A binder for this site on late endosomal/lysosomal adaptor and MAPK and MTOR activator 5, from Synchytrium, faced two chemical tasks: covering a helix whose nonpolar side chains lie among lysines and polar groups, and supplying hydrogen-bond partners to a neighboring strand. All structures and outcomes described here are model predictions, not experimental results.

Target sequence: MEKDLTSALDALANTPKVKGVIAVDSQGLPLGHRGSAEASASPLFESISSKATKIVSQISNGTGLDVLITVESDMQTLYIQRNTDVTIGIYKASQ

Starting binder, 64 residues: MREIEIDLTKDEDLSRAVQALLSEIKENIELLIGPVSRFRVRLIAPAGEGSSFVIRASNYPVRQ

In silico complex, binder last:
């Protein structure tokens, strides 16, 4: 049921300092988003996480495909996490 | 958790792949996190047994 994703996005969006969340499928299409996250960035999230997975596969001999990318600036940090099929982006205020 | 930092100077193909990732983030930074002049990127992956591999990169010269 899609309610599990909806509940997870709502819970992430209600976390302190989280300003936006987005979930993206393996085709780069948005599965859902909240707050400051823009659905128009969905292909970019998938492209970035896909490149990151390929880099990790070189390090770990193709095992352990989970990856976390952080993009940190003065105002906020973007966390991009990918497992096999889903990429999650989380915007968290620095303070 | 133990971090194992990857030395990119020892692997030209890996370094090139990391630079391609950083270039994509830089070219699209405004769509990703808005107009910022400076940002840092970490790539973190499990290495097993409570350890993680870490790769760090930035879009600015840290020693200039």
């Amino acid at each position: 049921m899609e309610k599990d994703l909806t509940s997870a996005l709502d819970a992430l969006a209600n976390t302190p300092k989280v300003k936006g969340v987005i979930a993206v499928d393996s085709q780069g299409l948005p599965l859902g988003h909240r707050g400051s996250a823009e659905a128009s960035a969905s292909p970019l999230f998938e492209s970035i996480s896909s490149k990151a997975t390929k880099i990790v596969s070189q390090i770990s001999n193709g095992t352990g495909l989970d990856v976390l990318i952080t993009v940190e600036s003065d105002m906020q940090t973007l966390y991009i996490q990918r497992n096999t099929d889903v990429t999650i982006g989380i915007y968290k205020a620095s303070q | 958790m133990r971090e194992i930092e990857i030395d990119l100077t020892k692997d030209e193909d890996l370094s090139r792949a990391v630079q391609a990732l950083l270039s994509e983030i830089k070219e699209n930074i405004e769509l990703l996190i808005g107009p910022v002049s400076r940002f840092r990127v970490r790539l973190i992956a499990p290495a097993g047994e409570g350890s993680s591999f870490v790769i760090r990169a930035s879009n600015y010269p840290v020693r200039q």

The starting binder laid its first helix along the target helix, from Leu44 to Ile59. Its second strand paired with the backbone of target Leu68, Thr70 and Glu72. All mutations below are in the binder, and the target's residues are identified as such.

Applied to the starting design, Arg40Tyr/Arg42Thr/Pro46Lys/Phe53Val was predicted to disfavor binding. The strand pairing survived, and Lys46 added a backbone hydrogen bond with target Asp66. However, Tyr40 could not keep arginine's salt bridge to target Glu72, and Thr42 lost the additional hydrogen bond to target Thr70. These polar losses may have outweighed the gain.

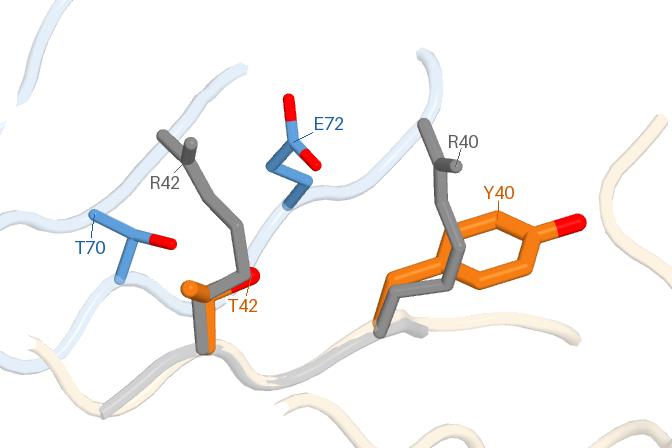
Arg40Tyr/Arg42Thr near target Thr70 and Glu72, with old side chains in gray, new ones in orange and target residues in blue. The close-ups each come from a single predicted structure, whose polar contacts are dashed; only those that persist from model to model count as bonds in the text.

When Val41Thr/Leu43Val/Ile55Trp was made in the starting design, predicted binding fell sharply. Leu43 had reached target Ala52, Ile55, Val56 and Val67, whereas the shorter valine retained only Val56. The binder's new Trp55 found no stable partner, and the binder shifted on the target. Tryptophan's bulk or the polarity of Thr41 could have contributed as much as the shortening.

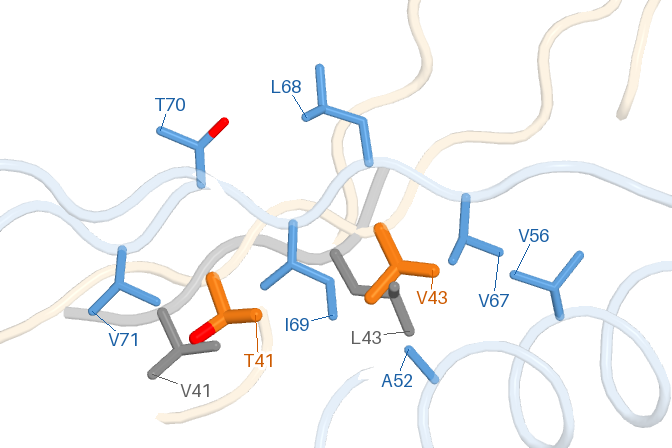
Leu43Val/Val41Thr with target Ala52, Val56 and Val67 to Val71.

Ala20Gln/Leu21Gly/Ile25Phe/Phe53Leu weakened the modelled interaction. In the binder's helix, Leu21 had covered target Ile48, Lys51 and Ile55, while glycine only grazed Ile55. Phe25 spread across target Ile48, Ala52 and Ile55, but this apparently did not make up for the missing side chain, glycine's poor helix propensity or the looser contact of Leu53 with target Ile59.

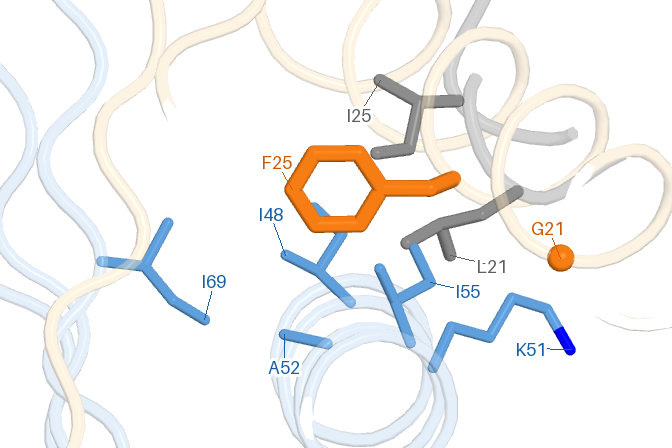
Ile25Phe/Leu21Gly near target Ile48, Lys51, Ala52 and Ile55, with the old binder superimposed on the new pose.

With Leu32Met/Phe39Asp/Arg40Ile/Leu43Phe, predicted binding deteriorated severely. The binder could not be placed reliably, so the new contacts were unknown. Chemically, Asp39 put a charge where phenylalanine had met target Val71, Ile40 could not form a salt bridge, and Phe43 may have crowded the space between the target's helix and strand.

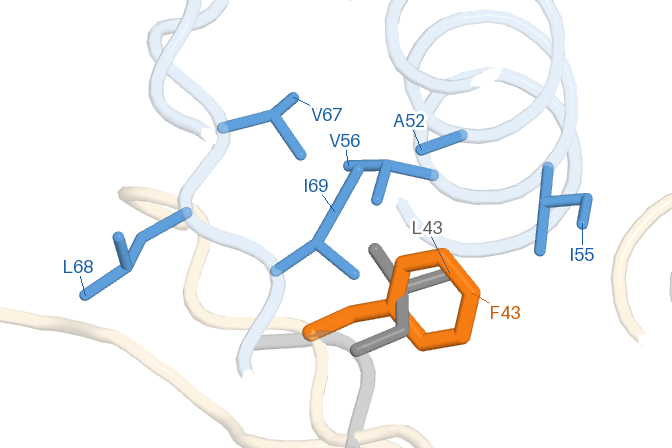
Leu43Phe with target Ala52, Ile55, Val56 and Val67.

Glu24Asp/Arg38Phe/Phe39Leu/Leu43Pro appeared to hurt predicted binding badly. The pose moved, and positions 38, 39 and 43 were left without stable target contacts. Asp24 touched target Lys51 but lacked glutamate's salt bridge to it and hydrogen bond to target Ser47. Proline has no backbone NH and probably distorted the binder's pairing strand.

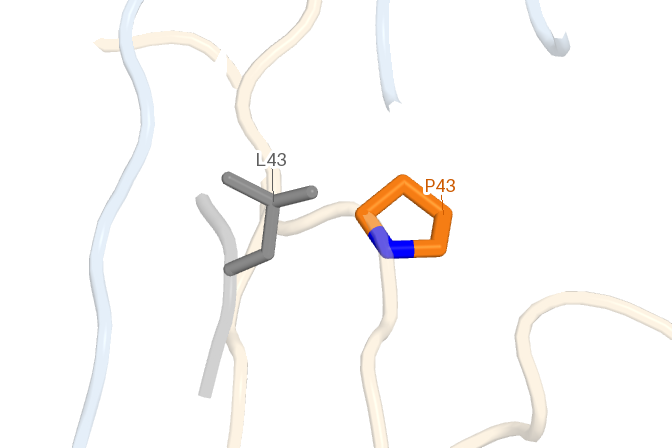
Leu43Pro with the old binder superimposed on the new pose and no target residue near enough to draw.

Introduced into the starting design, Ile6Leu/Ala17Leu/Phe39Tyr/Arg42Gln improved the predicted affinity. Alanine at 17 had touched only target Ile55, and the longer leucine also reached Gln58, plausibly burying more of the target helix. Leu6 and Tyr39 preserved contacts with target Ile59 and Val71, respectively, and Gln42 kept the hydrogen bonding to target Thr70. No mutation could be credited alone, and all four were carried forward in the best design so far.

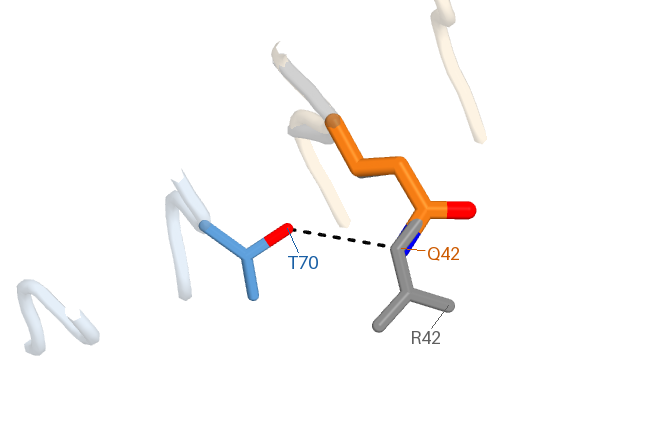
Arg42Gln beside target Thr70.

Applied to that design, Leu6Tyr/Glu24Pro/Leu43Ile/Ala45Leu strongly disfavored binding in the prediction. Tyr6 lost target Ile59, and Pro24 kept only a contact with target Lys51, without the salt bridge. Ile43 and Leu45 still met the target, but binder Leu14 and Leu17 came away from target Ile55. A proline-induced distortion of the helix would be consistent with these distant losses.

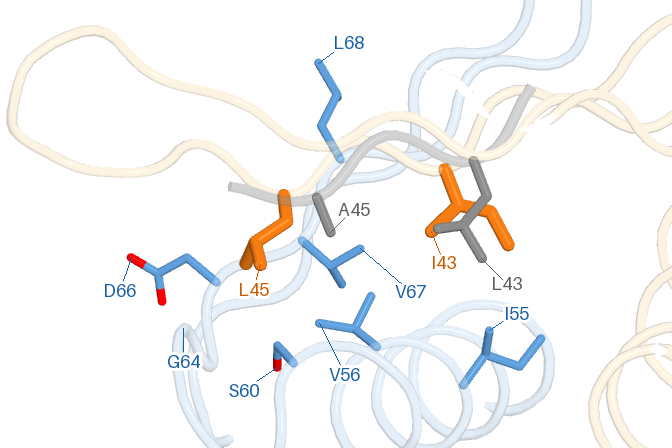
Leu43Ile/Ala45Leu near target Ile55, Val56, Gly64 and Val67.

When Tyr39His/Val41His/Ile55Leu was made instead, expected binding dropped steeply, and no dependable complex emerged. Tyr39 had rested against target Val71, while Val41 and the binder's Ile55 had only brushed the target. Polar histidines may have suited this nonpolar region poorly or disturbed the binder's own core.

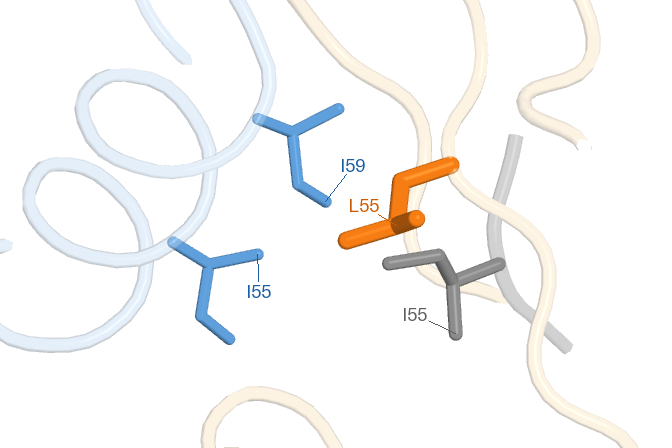
Binder mutation Ile55Leu near target Ile55 and Ile59.

Leu6Ile/Glu24Phe/Ile33Leu strengthened the modelled interaction. Phe24 gave up glutamate's hydrogen bond and salt bridge and lay against target Leu44, Ser47, Ile48 and Lys51, suggesting that a broad nonpolar face could stand in for charge pairing. Leu33 exchanged a hydrogen bond to target Gln76 and contact with Leu78 for packing against target Val71, Gln76 and Tyr91. Position 6 returned to isoleucine, still beside target Ile59. This variant became the best design so far and the parent of the next.

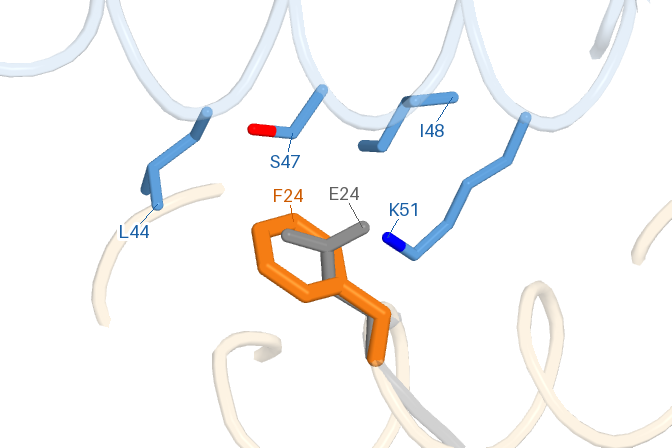
Glu24Phe with target Leu44, Ser47, Ile48 and Lys51.

With Arg38Ser/Pro46Gly/Gly48Pro, predicted binding deteriorated greatly. Ser38 remained as peripheral as the arginine, Gly46 replaced proline's packing against target Asp66 with a backbone hydrogen bond, and Pro48 skimmed target Gly64 and Leu65. These small changes did not explain so large a loss, although moving a proline and a glycine may have strained the end of the strand.

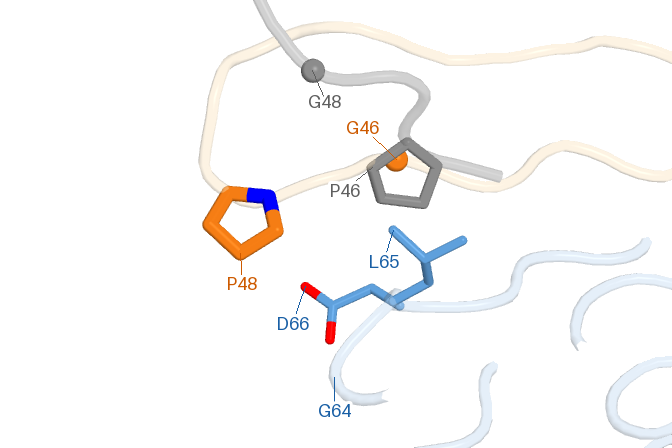
Pro46Gly/Gly48Pro near target Gly64, Leu65 and Asp66.

Leu17Lys/Ile25Lys/Ala45Arg seemed very harmful to predicted binding, and left the binder's position uncertain. The original side chains had met target Ile55, Ile48 and Val56, respectively. Burying positive charges against these nonpolar residues, near target Lys51 and Lys54, would probably have been costly.

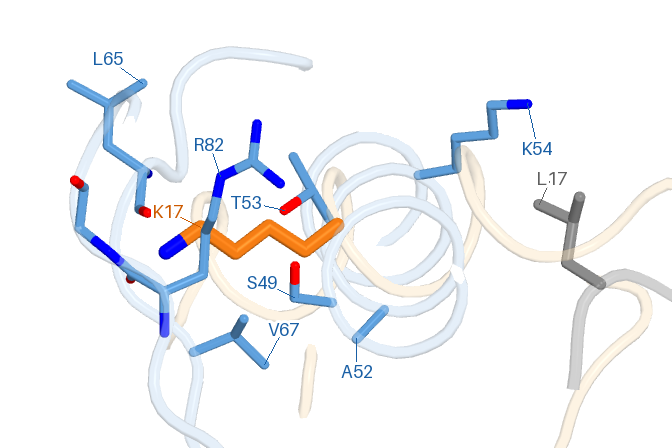
Leu17Lys with target Ala52, Thr53, Lys54 and Leu65, the variant being superimposed on the earlier design's pose.

Introduced into the best design so far, Ile6Gln/Phe24Leu/Arg40Leu compromised the computed affinity. Leu24 met the same target residues as phenylalanine, though with a smaller side chain, and Leu40 kept the backbone pairing with target Glu72. Polar Gln6 largely withdrew from target Ile59, and binder Leu14 lost target Ile55 and Gln58, suggesting that this end of the interface had loosened.

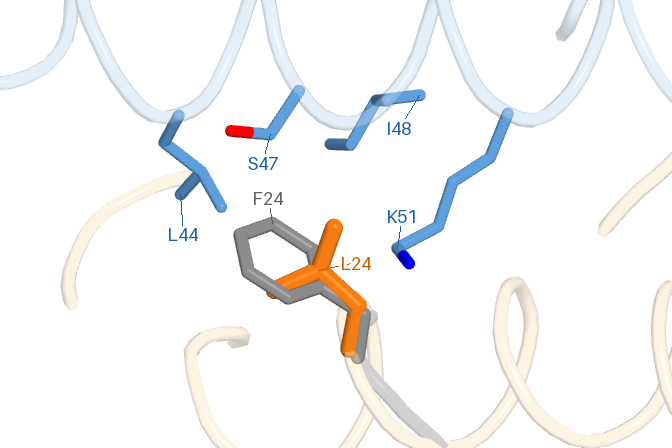
Phe24Leu with target Leu44, Ser47, Ile48 and Lys51.

Arg40Val/Leu43Thr/Pro46Gly was predicted to disfavor binding heavily. Val40 and Gly46 made backbone hydrogen bonds with target Glu72 and Asp66, respectively. Thr43 only skirted the patch around target Ala52 and Val67 that leucine had filled. A hydroxyl in this nonpolar space may have been unfavorable, but Pro46Gly, which had already appeared in one much poorer variant, was also a candidate.

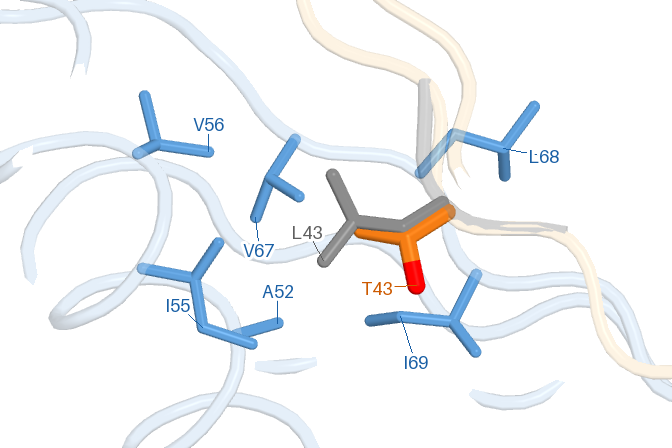
Leu43Thr with target Ala52, Ile55, Val56 and Val67.

When Val18Ser/Leu21Glu/Ile25Thr/Asn28Ala was made, predicted binding went down markedly. Ser18 and Thr25 lost target Ile55 and Ile48, respectively, Glu21 retained only target Ile55, and Ala28 no longer reached target Leu44. The binder changed position, probably because its helix no longer offered a continuous nonpolar face.

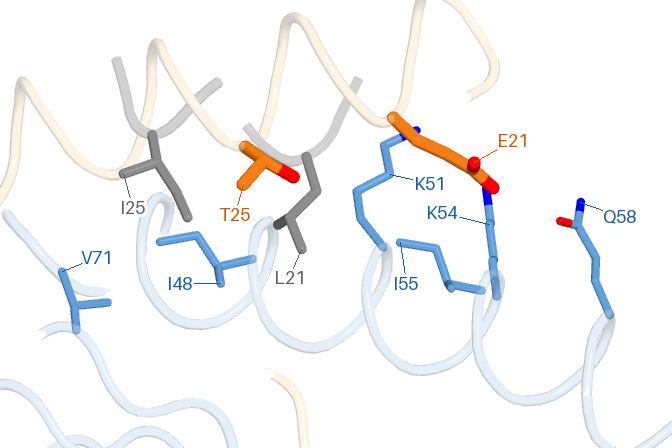
Leu21Glu/Ile25Thr near target Ile48, Lys51, Ile55 and Val71.

Asp11Tyr/Asp13His/Leu21Asp/Phe53Ile greatly weakened the modelled interaction. Tyr11 and His13 lost the faint contacts that the aspartates had made with target Gln58, while Ile53 stayed on target Ile59. Asp21 left target Ile48 and lay against Lys51, Lys54 and Ile55 without forming a salt bridge. The nearby lysines apparently did not make a carboxylate a good substitute for leucine.

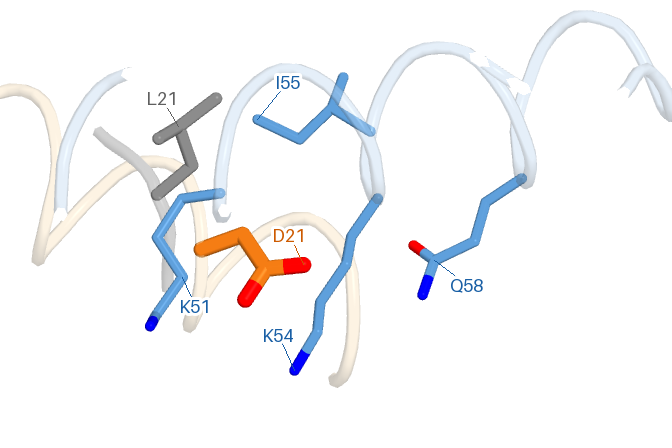
Leu21Asp near target Lys51, Lys54, Ile55 and Gln58, with the old binder superimposed on the new pose.

With Ala20Asp/Gln42Glu/Leu43Val/Phe53Tyr, predicted binding held about steady. Asp20 formed a salt bridge with target Lys51, which alanine had only brushed, and Tyr53 kept target Ile59. Glu42 retained only its backbone bonding to target Thr70, and Val43 made lighter contact than leucine. Gains and losses may have cancelled. Valine at 43 was thus tolerable in this setting, but the mutations were not carried forward.

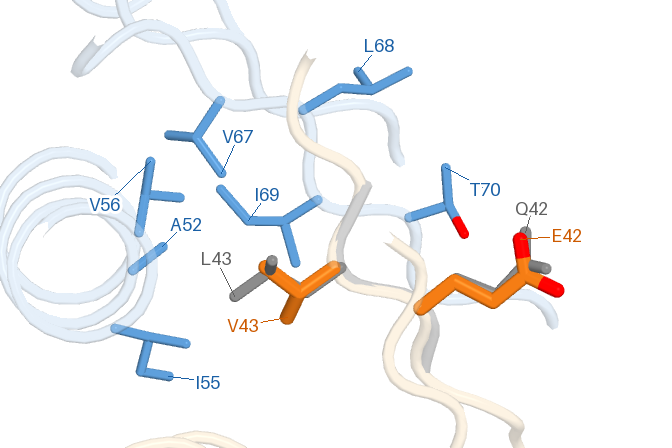
Leu43Val/Gln42Glu with target Ala52, Ile55, Val67 and Thr70.

Phe24Pro/Leu31Ile/Tyr39Phe appeared to damage predicted binding severely. Pro24 lost target Leu44, Ser47 and Ile48, Ile31 kept target Leu44, and Phe39 slipped off target Val71. Binder Ile6 and Leu14 also lost contacts farther along the target helix. Because phenylalanine at 39 had reached target Val71 in the starting design, the mid-helix proline was the likelier cause.

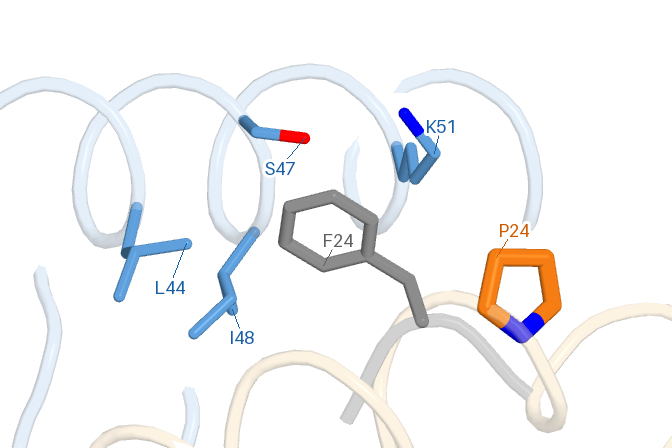
Phe24Pro with target Leu44, Ser47, Ile48 and Lys51.

The best design overall differed from the start by Ala17Leu/Glu24Phe/Ile33Leu/Phe39Tyr/Arg42Gln. It was predicted to bind better than the start, and its interface was modelled with confidence.

Final binder: MREIEIDLTKDEDLSRLVQALLSFIKENIELLLGPVSRYRVQLIAPAGEGSSFVIRASNYPVRQ

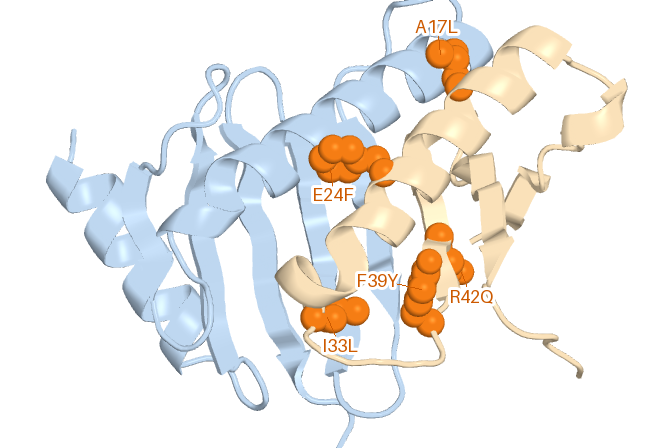
The whole final complex, with the target in pale blue, the binder in pale orange and the side chains that differ from the start as orange spheres.

The predictions favored an unbroken binder helix with a nonpolar face. Leu14, Leu17, Val18 and Leu21 surrounded target Ile55, while Leu21, Phe24, Ile25 and Leu32 covered target Ile48. At one end, nonpolar Ile6 and Phe53 met target Ile59. At the other, Leu33 and aromatic Tyr39 met target Val71. Along the binder's strand, the preferred arrangement paired the backbone at 40, 42 and 44 with target Glu72, Thr70 and Leu68, with Arg40 retained, a hydrogen-bonding side chain at 42 and a medium aliphatic residue, preferably leucine, at 43.

The predictions went against variants with proline at 24 or 43, glycine at 21 or 46, or charges at the nonpolar positions 17, 21, 25, 39 and 45. A new charge was tolerated at the interface edge, where Asp20 paired with target Lys51. Because every variant combined several mutations, these preferences remained inferences about individual positions.